User: The target is peptide deformylase from an unclassified Bacteroides.

Target sequence: MTVPIISYGHKVLRQVCRDVDPGDPGIEAMMANLTDTLDAADGVGLAAPQINEAMRLFMVDTQKLYARMNEENRAVYFPEGQGIREIFINARITKQSNDTYIDTEGCLSIPTIYEDIERNWRIEIEYVNSEFKKQKREFSSLTARAIQHEFDHTQGILFTDHLSPLKKKLLGSKLHQIAKGKIITEYAMKFSG

Starting nanobody, numbered sequentially: QVQLVESGGGLVQAEGSLRLSCLVSGDISTYYSLGWYRQAPGKQREFVARIKDDGSTDYADSVRGRFTISKDNSKKTLYLQMGSLQPEDTAVYYCRLLKNQFYWGQGTQVTVSS

Structure prediction before any mutation:
């Protein structure tokens, strides 16, 4: 089912999440809630803390973006293949390329704020998938960016943490408004204050 | 699904001007950022200009002072006024809308002859 997305300012977004244990009761429902909530918000990724669960679980869906792009746009964002629709459990980034690049990021928990963020171009990641099978895969470009963004959520890190002190100061009023719920979104949210 | 249609590209002499338009099939007031990007042959796609929902604008250094981004919510159109065009401005120009994810147009060719 679709559940409210936790807004900036809520303590759960700053927690270092715990591992998912095999056989945790309700894990299948939690994965379904994550999936349904991401789809309803038409987003690229969502991590468990954003639905009030401090667990090392996130989802990335870049397949929808790939399907909507022409060949020229696909060459930019998906140079090495199609997008993914994947759940990541207990993920650990094991390699990061020296090459980095800047592109725009936003966050469903921090609506209305979009800023340019530098990320590694390519990563290697180990994780357990939704079928509870161990995976070791490489990703690049847009998909790697989305994965790094969602992985950070499980570590209590927000994309705004990558901004300069000056930029963070300039965003202070907007961040306060988001925390207080003084914004309009097309998806349900739970605010801290 | 939202559709984006760029127009206004073409061939123009150096120091000339063009106005690009991006017609959107839906309400553009709901997007947090609307922008233009370009890609020259053999180069990576680069940011050109954006306008945010609060009205603020950003420009790449290479176009600041020469290009002006604007939008018209009633006409569902994003604009890029390009002045003092140079051969290095030759590229395919793409509009991009940003809400919970981003949406790209198909591109319009701008060619600046010397």
């Amino acid at each position: 089912m679709t559940v409210p997305i936790i807004s900036y300012g809520h303590k759960v977004l700053r927690q270092v999440c715990r591992d998912v244990d095999p056989g945790d009761p309700g894990i299948e429902a939690m994965m379904a809630n994550l999936t349904d909530t991401l789809d309803a918000a038409d987003g690229v990724g969502l991590a468990a803390p954003q639905i009030n669960e401090a667990m090392r679980l996130f989802m990335v869906d870049t397949q929808k973006l790939y399907a909507r792009m022409n060949e020229e746009n696909r060459a930019v964002y998906f140079p090495e293949g199609q997008g993914i629709r994947e759940i990541f459990i207990n993920a650990r980034i094991t390699k990061q390329s020296n090459d980095t690049y800047i592109d725009t990021e936003g966050c469903l928990s921090i609506p209305t704020i979009y800023e340019d963020i530098e990320r590694n171009w390519r990563i290697e990641i180990e994780y357990v998938n939704s079928e509870f099978k161990k995976q070791k895969r490489e990703f690049s470009s847009l998909t790697a960016r989305a994965i790094q963004h969602e992985f950070d959520h499980t570590q209590g890190i927000l994309f705004t943490d990558h901004l300069s002190p000056l930029k963070k100061k300039l965003l202070g009023s907007k961040l306060h408004q988001i925390a207080k719920g003084k914004i309009i979104t097309e998806y349900a949210m739970k605010f801290s204050g | 699904q939202v559709q984006l249609v760029e127009s206004g590209g073409g061939l123009v002499q150096a120091e000339g001007s063009l106005r690009l338009s991006c017609l959107v099939s839906g309400d553009i007031s709901t997007y947090y950022s609307l922008g233009w990007y370009r890609q020259a042959p053999g180069k990576q796609r680069e940011f050109v200009a954006r306008i945010k929902d609060d009205g603020s604008t950003d420009y790449a250094d290479s176009v600041r002072g020469r290009f002006t981004i604007s939008k018209d919510n009633s006409k569902k159109t994003l604009y890029l006024q390009m002045g003092s065009l140079q051969p290095e401005d030759t590229a395919v120009y793409y509009c991009r809308l940003l809400k919970n994810q981003f949406y790209w147009g198909q591109g319009t060719q701008v060619t600046v002859s010397s």

Advisor: Every structure and binding outcome here is computed rather than measured.

User: For binding to the target, is Y103N an upgrade or a downgrade?

Advisor: A large predicted downgrade from the start. In the binder's CDR3 loop, Tyr103 hydrogen-bonds to target Asp42 and rests against target Arg68. With asparagine, no reliable binding pose emerges, perhaps because a small amide cannot replace a broad ring against the arginine.

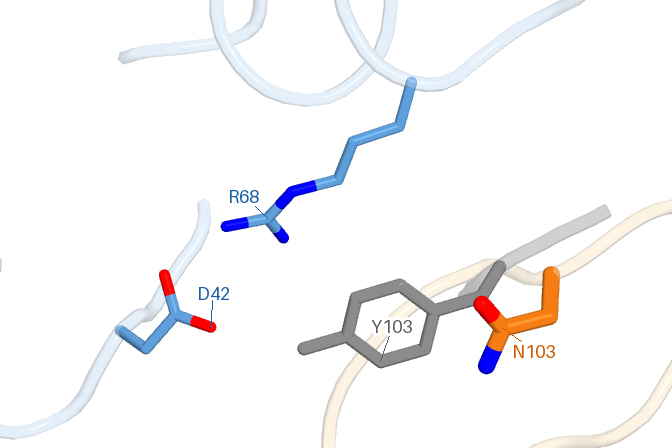
Y103N beside target Asp42 and Arg68, with the old side chain gray, the new one orange and target residues blue. Throughout, dashed lines are the polar contacts of just the one model drawn; only those that persist from model to model count as bonds in the text.

User: Would you keep D53E or drop it?

Advisor: Keep it; predicted binding improves, making this design the incumbent. In CDR2, binder Asp53 forms a salt bridge with target Lys174, whereas the longer glutamate only grazes target Thr112. Binder Arg45 also loses its packing against target Val76. These contacts do not explain the gain.

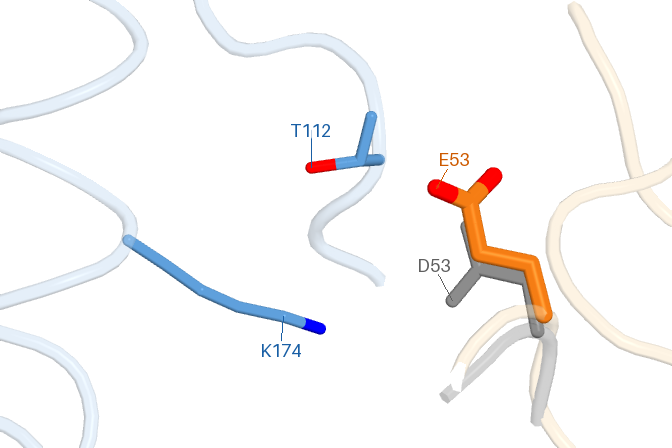
D53E with target Thr112 and Lys174.

User: Summarise the binding consequence of L34M/D54Y.

Advisor: Greatly reduced predicted binding relative to the incumbent. Neither binder residue, Leu34 in CDR1 or Asp54 in CDR2, has a steady target contact, yet the design cannot be placed confidently. An effect on loop shape is possible, but the contacts offer no explanation.

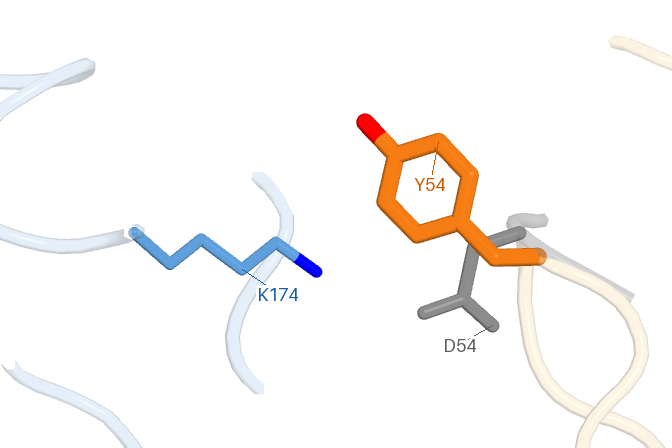
D54Y with target Lys174.

User: What is your verdict on F102I: a help, a hindrance, or neither?

Advisor: A major hindrance, as modelled. Binder Phe102 in CDR3 nestles against target Leu65, Met69, Tyr77 and Leu142. Isoleucine is also hydrophobic but yields no dependable pose, suggesting that this greasy patch needs the ring's reach and flat shape.

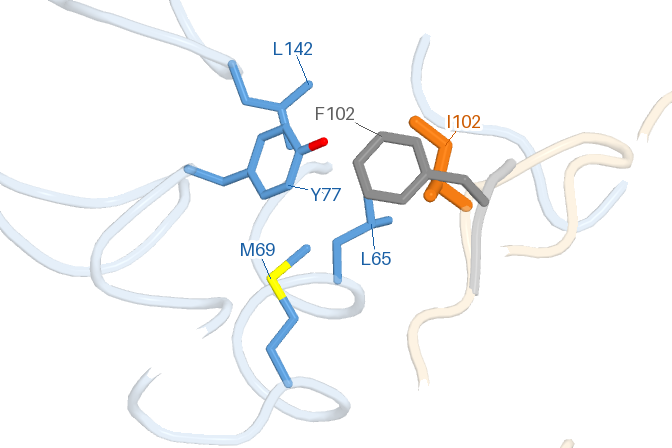
F102I overlaid on the earlier design's pose, with target Leu65, Met69, Tyr77 and Leu142.

User: Is the R50K design a stronger or weaker binder than the incumbent?

Advisor: Much weaker, by prediction. Binder Arg50 in CDR2 makes a salt bridge with target Asp116. Lysine keeps the charge, but the binding arrangement becomes uncertain, so arginine's length and forked hydrogen-bonding tip probably matter.

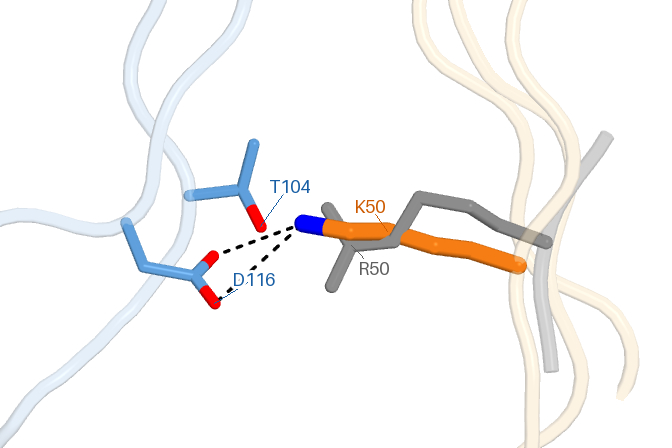
R50K with target Thr104 and Asp116.

User: Should N100S bind worse than the incumbent?

Advisor: Yes, it is expected to bind far worse. Binder Asn100 in CDR3 hydrogen-bonds to the backbone of target Ala41 and touches target Leu108. Serine gives no trustworthy pose and may be too short to span those partners.

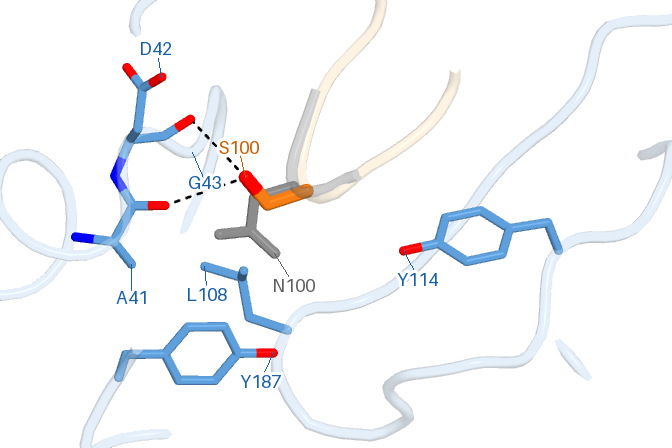
N100S amid target residues including Ala41 and Leu108.

User: Is R96K/Y103H an upgrade or a downgrade?

Advisor: A steep computed downgrade. In CDR3, binder Arg96 forms a salt bridge with target Asp103 and a hydrogen bond with target Thr104, while binder Tyr103 meets target Asp42 and Arg68. Retaining a positive charge and a smaller ring does not preserve a clear pose, though either mutation could be responsible.

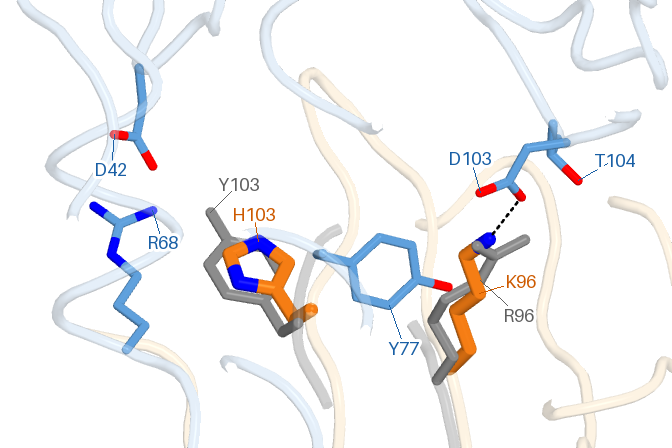
R96K/Y103H with target Asp42, Arg68, Tyr77, Asp103 and Thr104.

User: Would you keep or drop Q101D/Y103Q?

Advisor: Drop it; predicted binding suffers badly. Binder Gln101 in CDR3 hydrogen-bonds to target Arg68 and to both the backbone and side chain of target Asp42, and leans on target Leu65. The new design has no convincing pose. Aspartate may repel target Asp42, but the binder also loses its Tyr103 ring, so the cause is unresolved.

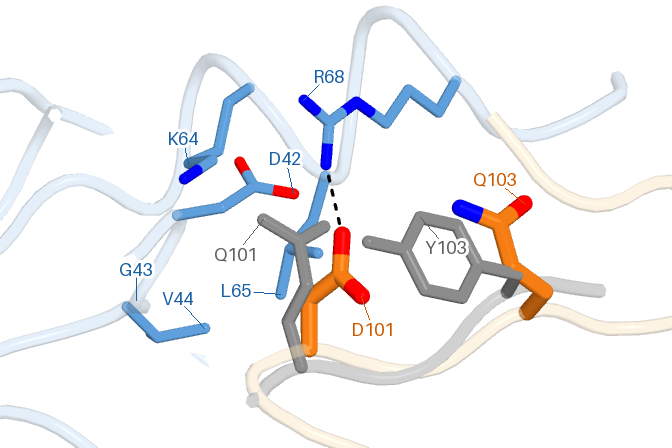
Q101D/Y103Q near target Asp42, Leu65 and Arg68.

User: Sum up what D54Y/L98V does to binding.

Advisor: It sharply reduces modelled binding. Binder Leu98 in CDR3 lies against target Thr104 and Tyr114, and the new design finds no settled position. Valine may fall short of that surface, but both designs containing D54Y fare poorly, so L98V cannot take the blame alone.

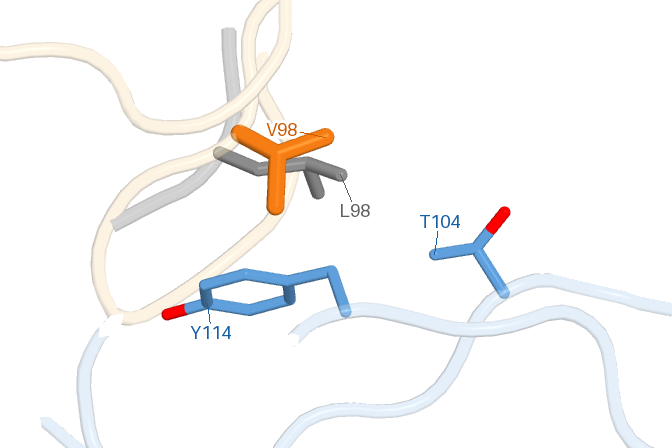
L98V with target Thr104 and Tyr114.

User: Is Y32L/R96K a help, a hindrance, or neither?

Advisor: A severe predicted hindrance. Binder Tyr32 in CDR1 sits against target Thr112 and Tyr114. This design removes that ring, again shortens the binder's partner for target Asp103, and has no reliable pose. Both losses could matter, but neither is isolated.

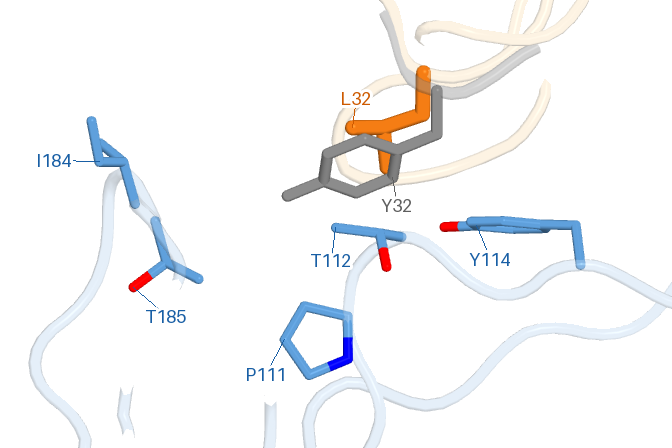
Y32L superimposed on the earlier design's pose, near target Thr112 and Tyr114.

User: Is Y32R/D54S stronger or weaker than the incumbent?

Advisor: Far weaker in the predictions. A flexible, charged arginine may be a poor substitute for the binder's ring against target Thr112 and Tyr114. However, the pose is too uncertain to show new contacts, and D54S may contribute.

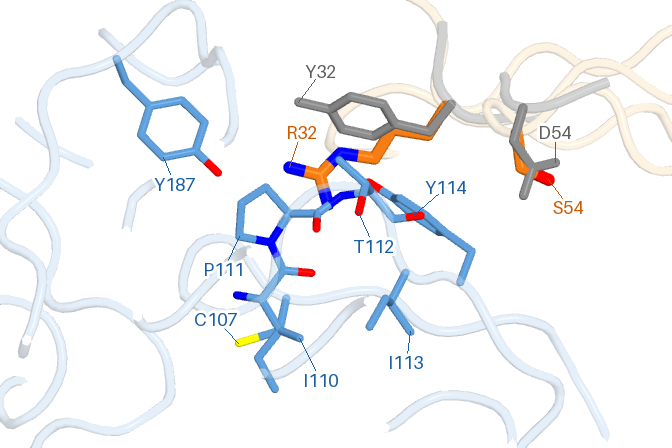
Y32R/D54S laid onto the earlier design's pose, near target Pro111, Thr112 and Tyr114.

User: Should R96Y bind worse than the incumbent?

Advisor: Yes, much worse, as computed. Tyrosine cannot reproduce binder Arg96's salt bridge to target Asp103, and no credible pose appears. This acidic spot seems to suit arginine, which also fits the poor showing of both designs with lysine there.

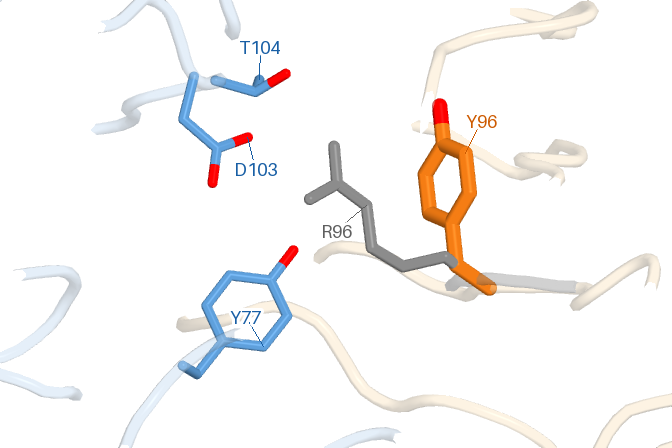
R96Y overlaid on the earlier design's pose, with target Tyr77, Asp103 and Thr104.

User: Does R50Y/Q101M upgrade or downgrade binding?

Advisor: It is a large predicted downgrade. Tyrosine removes the binder's charge opposite target Asp116, and methionine lacks the amide that bonds to target Asp42 and Arg68. The design's placement is unresolved, and either polar loss could account for that.

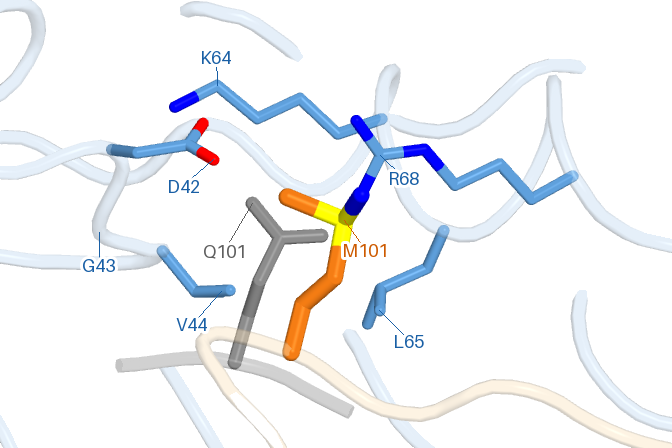
Q101M near target Asp42, Leu65 and Arg68.

User: Would you keep D54L/Y103W or drop it?

Advisor: Keep it; modelled binding improves, and the incumbent becomes D53E/D54L/Y103W. Binder Leu54, like the aspartate before it, has no lasting target contact. Binder Trp103 still rests on target Arg68 but lacks tyrosine's hydrogen bond to target Asp42, so that bond appears dispensable. Elsewhere, binder Glu53 gains a salt bridge to target Lys174, and binder Gln1 loses contact with target Arg68. Removing a neighbouring negative charge may help position the glutamate, but neither mutation can be credited alone.

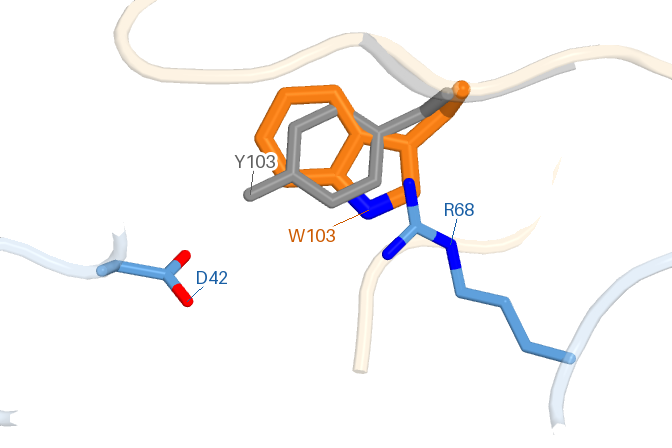
Y103W with target Asp42 and Arg68.

User: Summarise the effect of E53S on binding.

Advisor: Predicted binding falls far below the new incumbent's. Binder Glu53 touches target Thr112 and pairs with target Lys174, while serine leaves no dependable pose. Since both aspartate and glutamate support a pose, negative charge is probably useful here.

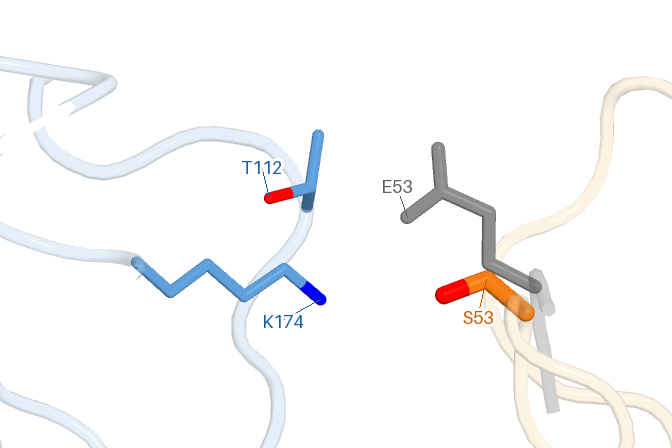
E53S with target Thr112 and Lys174.

User: What is your verdict on R96Y/N100A?

Advisor: A major hindrance to expected binding. The binder gives up the side chains that bond to target Asp103, Thr104 and the Ala41 backbone, and no clear pose remains. R96Y is already damaging alone in an earlier design, so this says little about alanine.

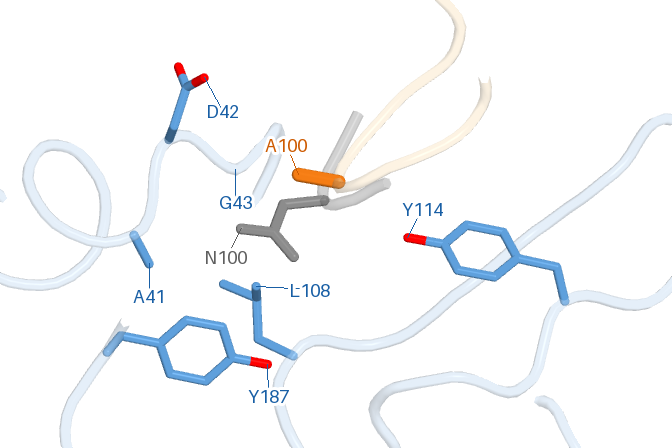
N100A superimposed on the earlier design's pose, near target Ala41 and Leu108.

User: Is Q101T/W103Y a stronger or weaker binder than the incumbent?

Advisor: Weaker, as modelled. Binder Thr101 only brushes target Asp42, Val44, Leu65 and Arg68, losing glutamine's hydrogen bonds. Binder Tyr103 regains its bond to target Asp42, and binder Asn100 picks up contact with target Tyr187, but these apparently do not make up for the missing amide.

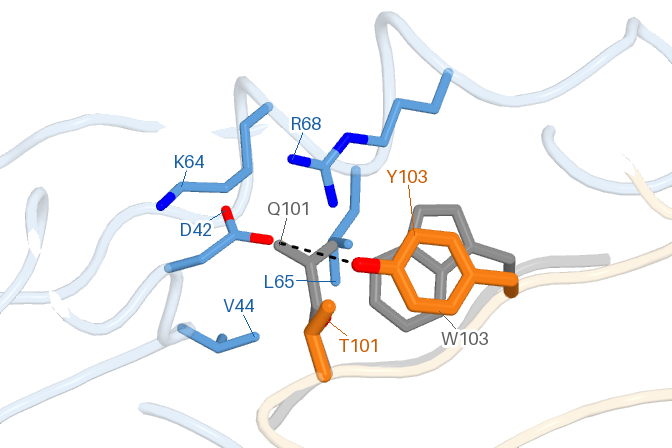
Q101T/W103Y near target Asp42, Val44, Leu65 and Arg68.

User: Should Q101N/W103Y bind worse than the incumbent?

Advisor: No, it is predicted to bind better and becomes the incumbent. Binder Asn101 keeps glutamine's hydrogen bonds to target Asp42 and Arg68, and its contact with target Leu65. Binder Tyr103 lies against target Arg68 as tryptophan does, and binder Lys52 gains a salt bridge to target Glu115.

This design differs from the previous one only at binder position 101, so asparagine is favored over threonine, probably because its amide sustains those bonds. Its advantage over glutamine is less certain, since W103Y comes with it.

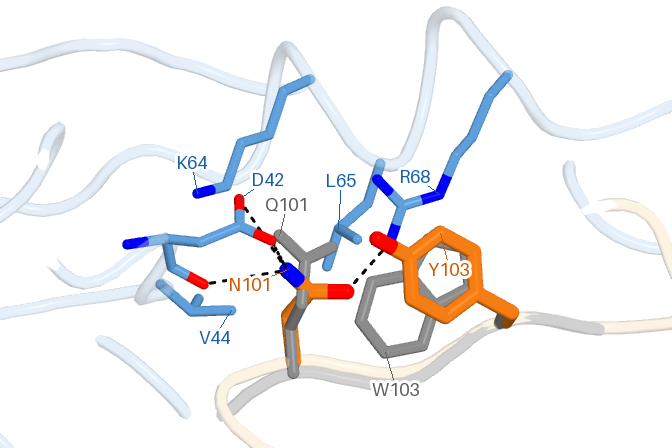
Q101N/W103Y near target Asp42, Val44, Leu65 and Arg68.

User: Which design is best overall?

Advisor: The one carrying D53E/D54L/Q101N, with binder position 103 back to tyrosine. It has a confidently modelled interface and is predicted to bind far better than the start.

Final sequence: QVQLVESGGGLVQAEGSLRLSCLVSGDISTYYSLGWYRQAPGKQREFVARIKELGSTDYADSVRGRFTISKDNSKKTLYLQMGSLQPEDTAVYYCRLLKNNFYWGQGTQVTVSS

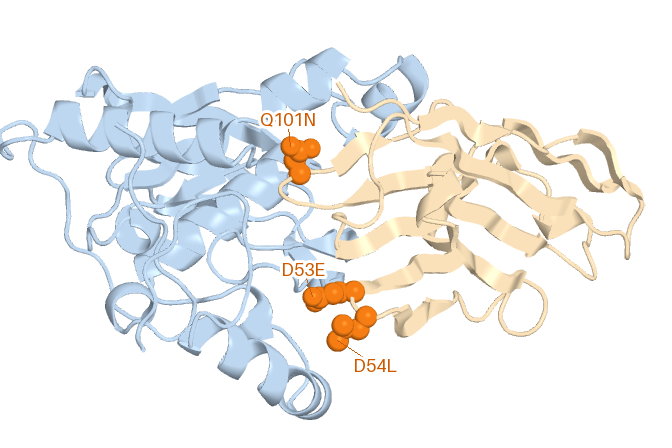
The final complex, with the target pale blue, the binder pale orange and side chains that differ from the start as orange spheres.

User: What does this target want from a binder?

Advisor: The predictions favor an interface centred on CDR3. They call for binder Arg96 opposite target Asp103, binder Asn100 at the backbone of target Ala41, and an amide at binder position 101 linking target Asp42 and Arg68. Binder Phe102 suits the hydrophobic patch around target Leu65 and Tyr77, and tyrosine or tryptophan at binder position 103 covers target Arg68. Binder Tyr32 and Leu98 both meet target Tyr114 and look worth retaining, though neither is mutated alone.

In CDR2, the predictions favor binder Arg50 opposite target Asp116 and binder Glu53 near target Lys174. Leucine is accepted at binder position 54, with its own contribution unproven.

They argue against removing those charges, giving up the CDR3 amides or replacing the large rings with smaller side chains. Even mild-looking swaps such as R50K and F102I are predicted to cost a great deal, so side-chain shape appears to matter alongside charge and hydrophobicity.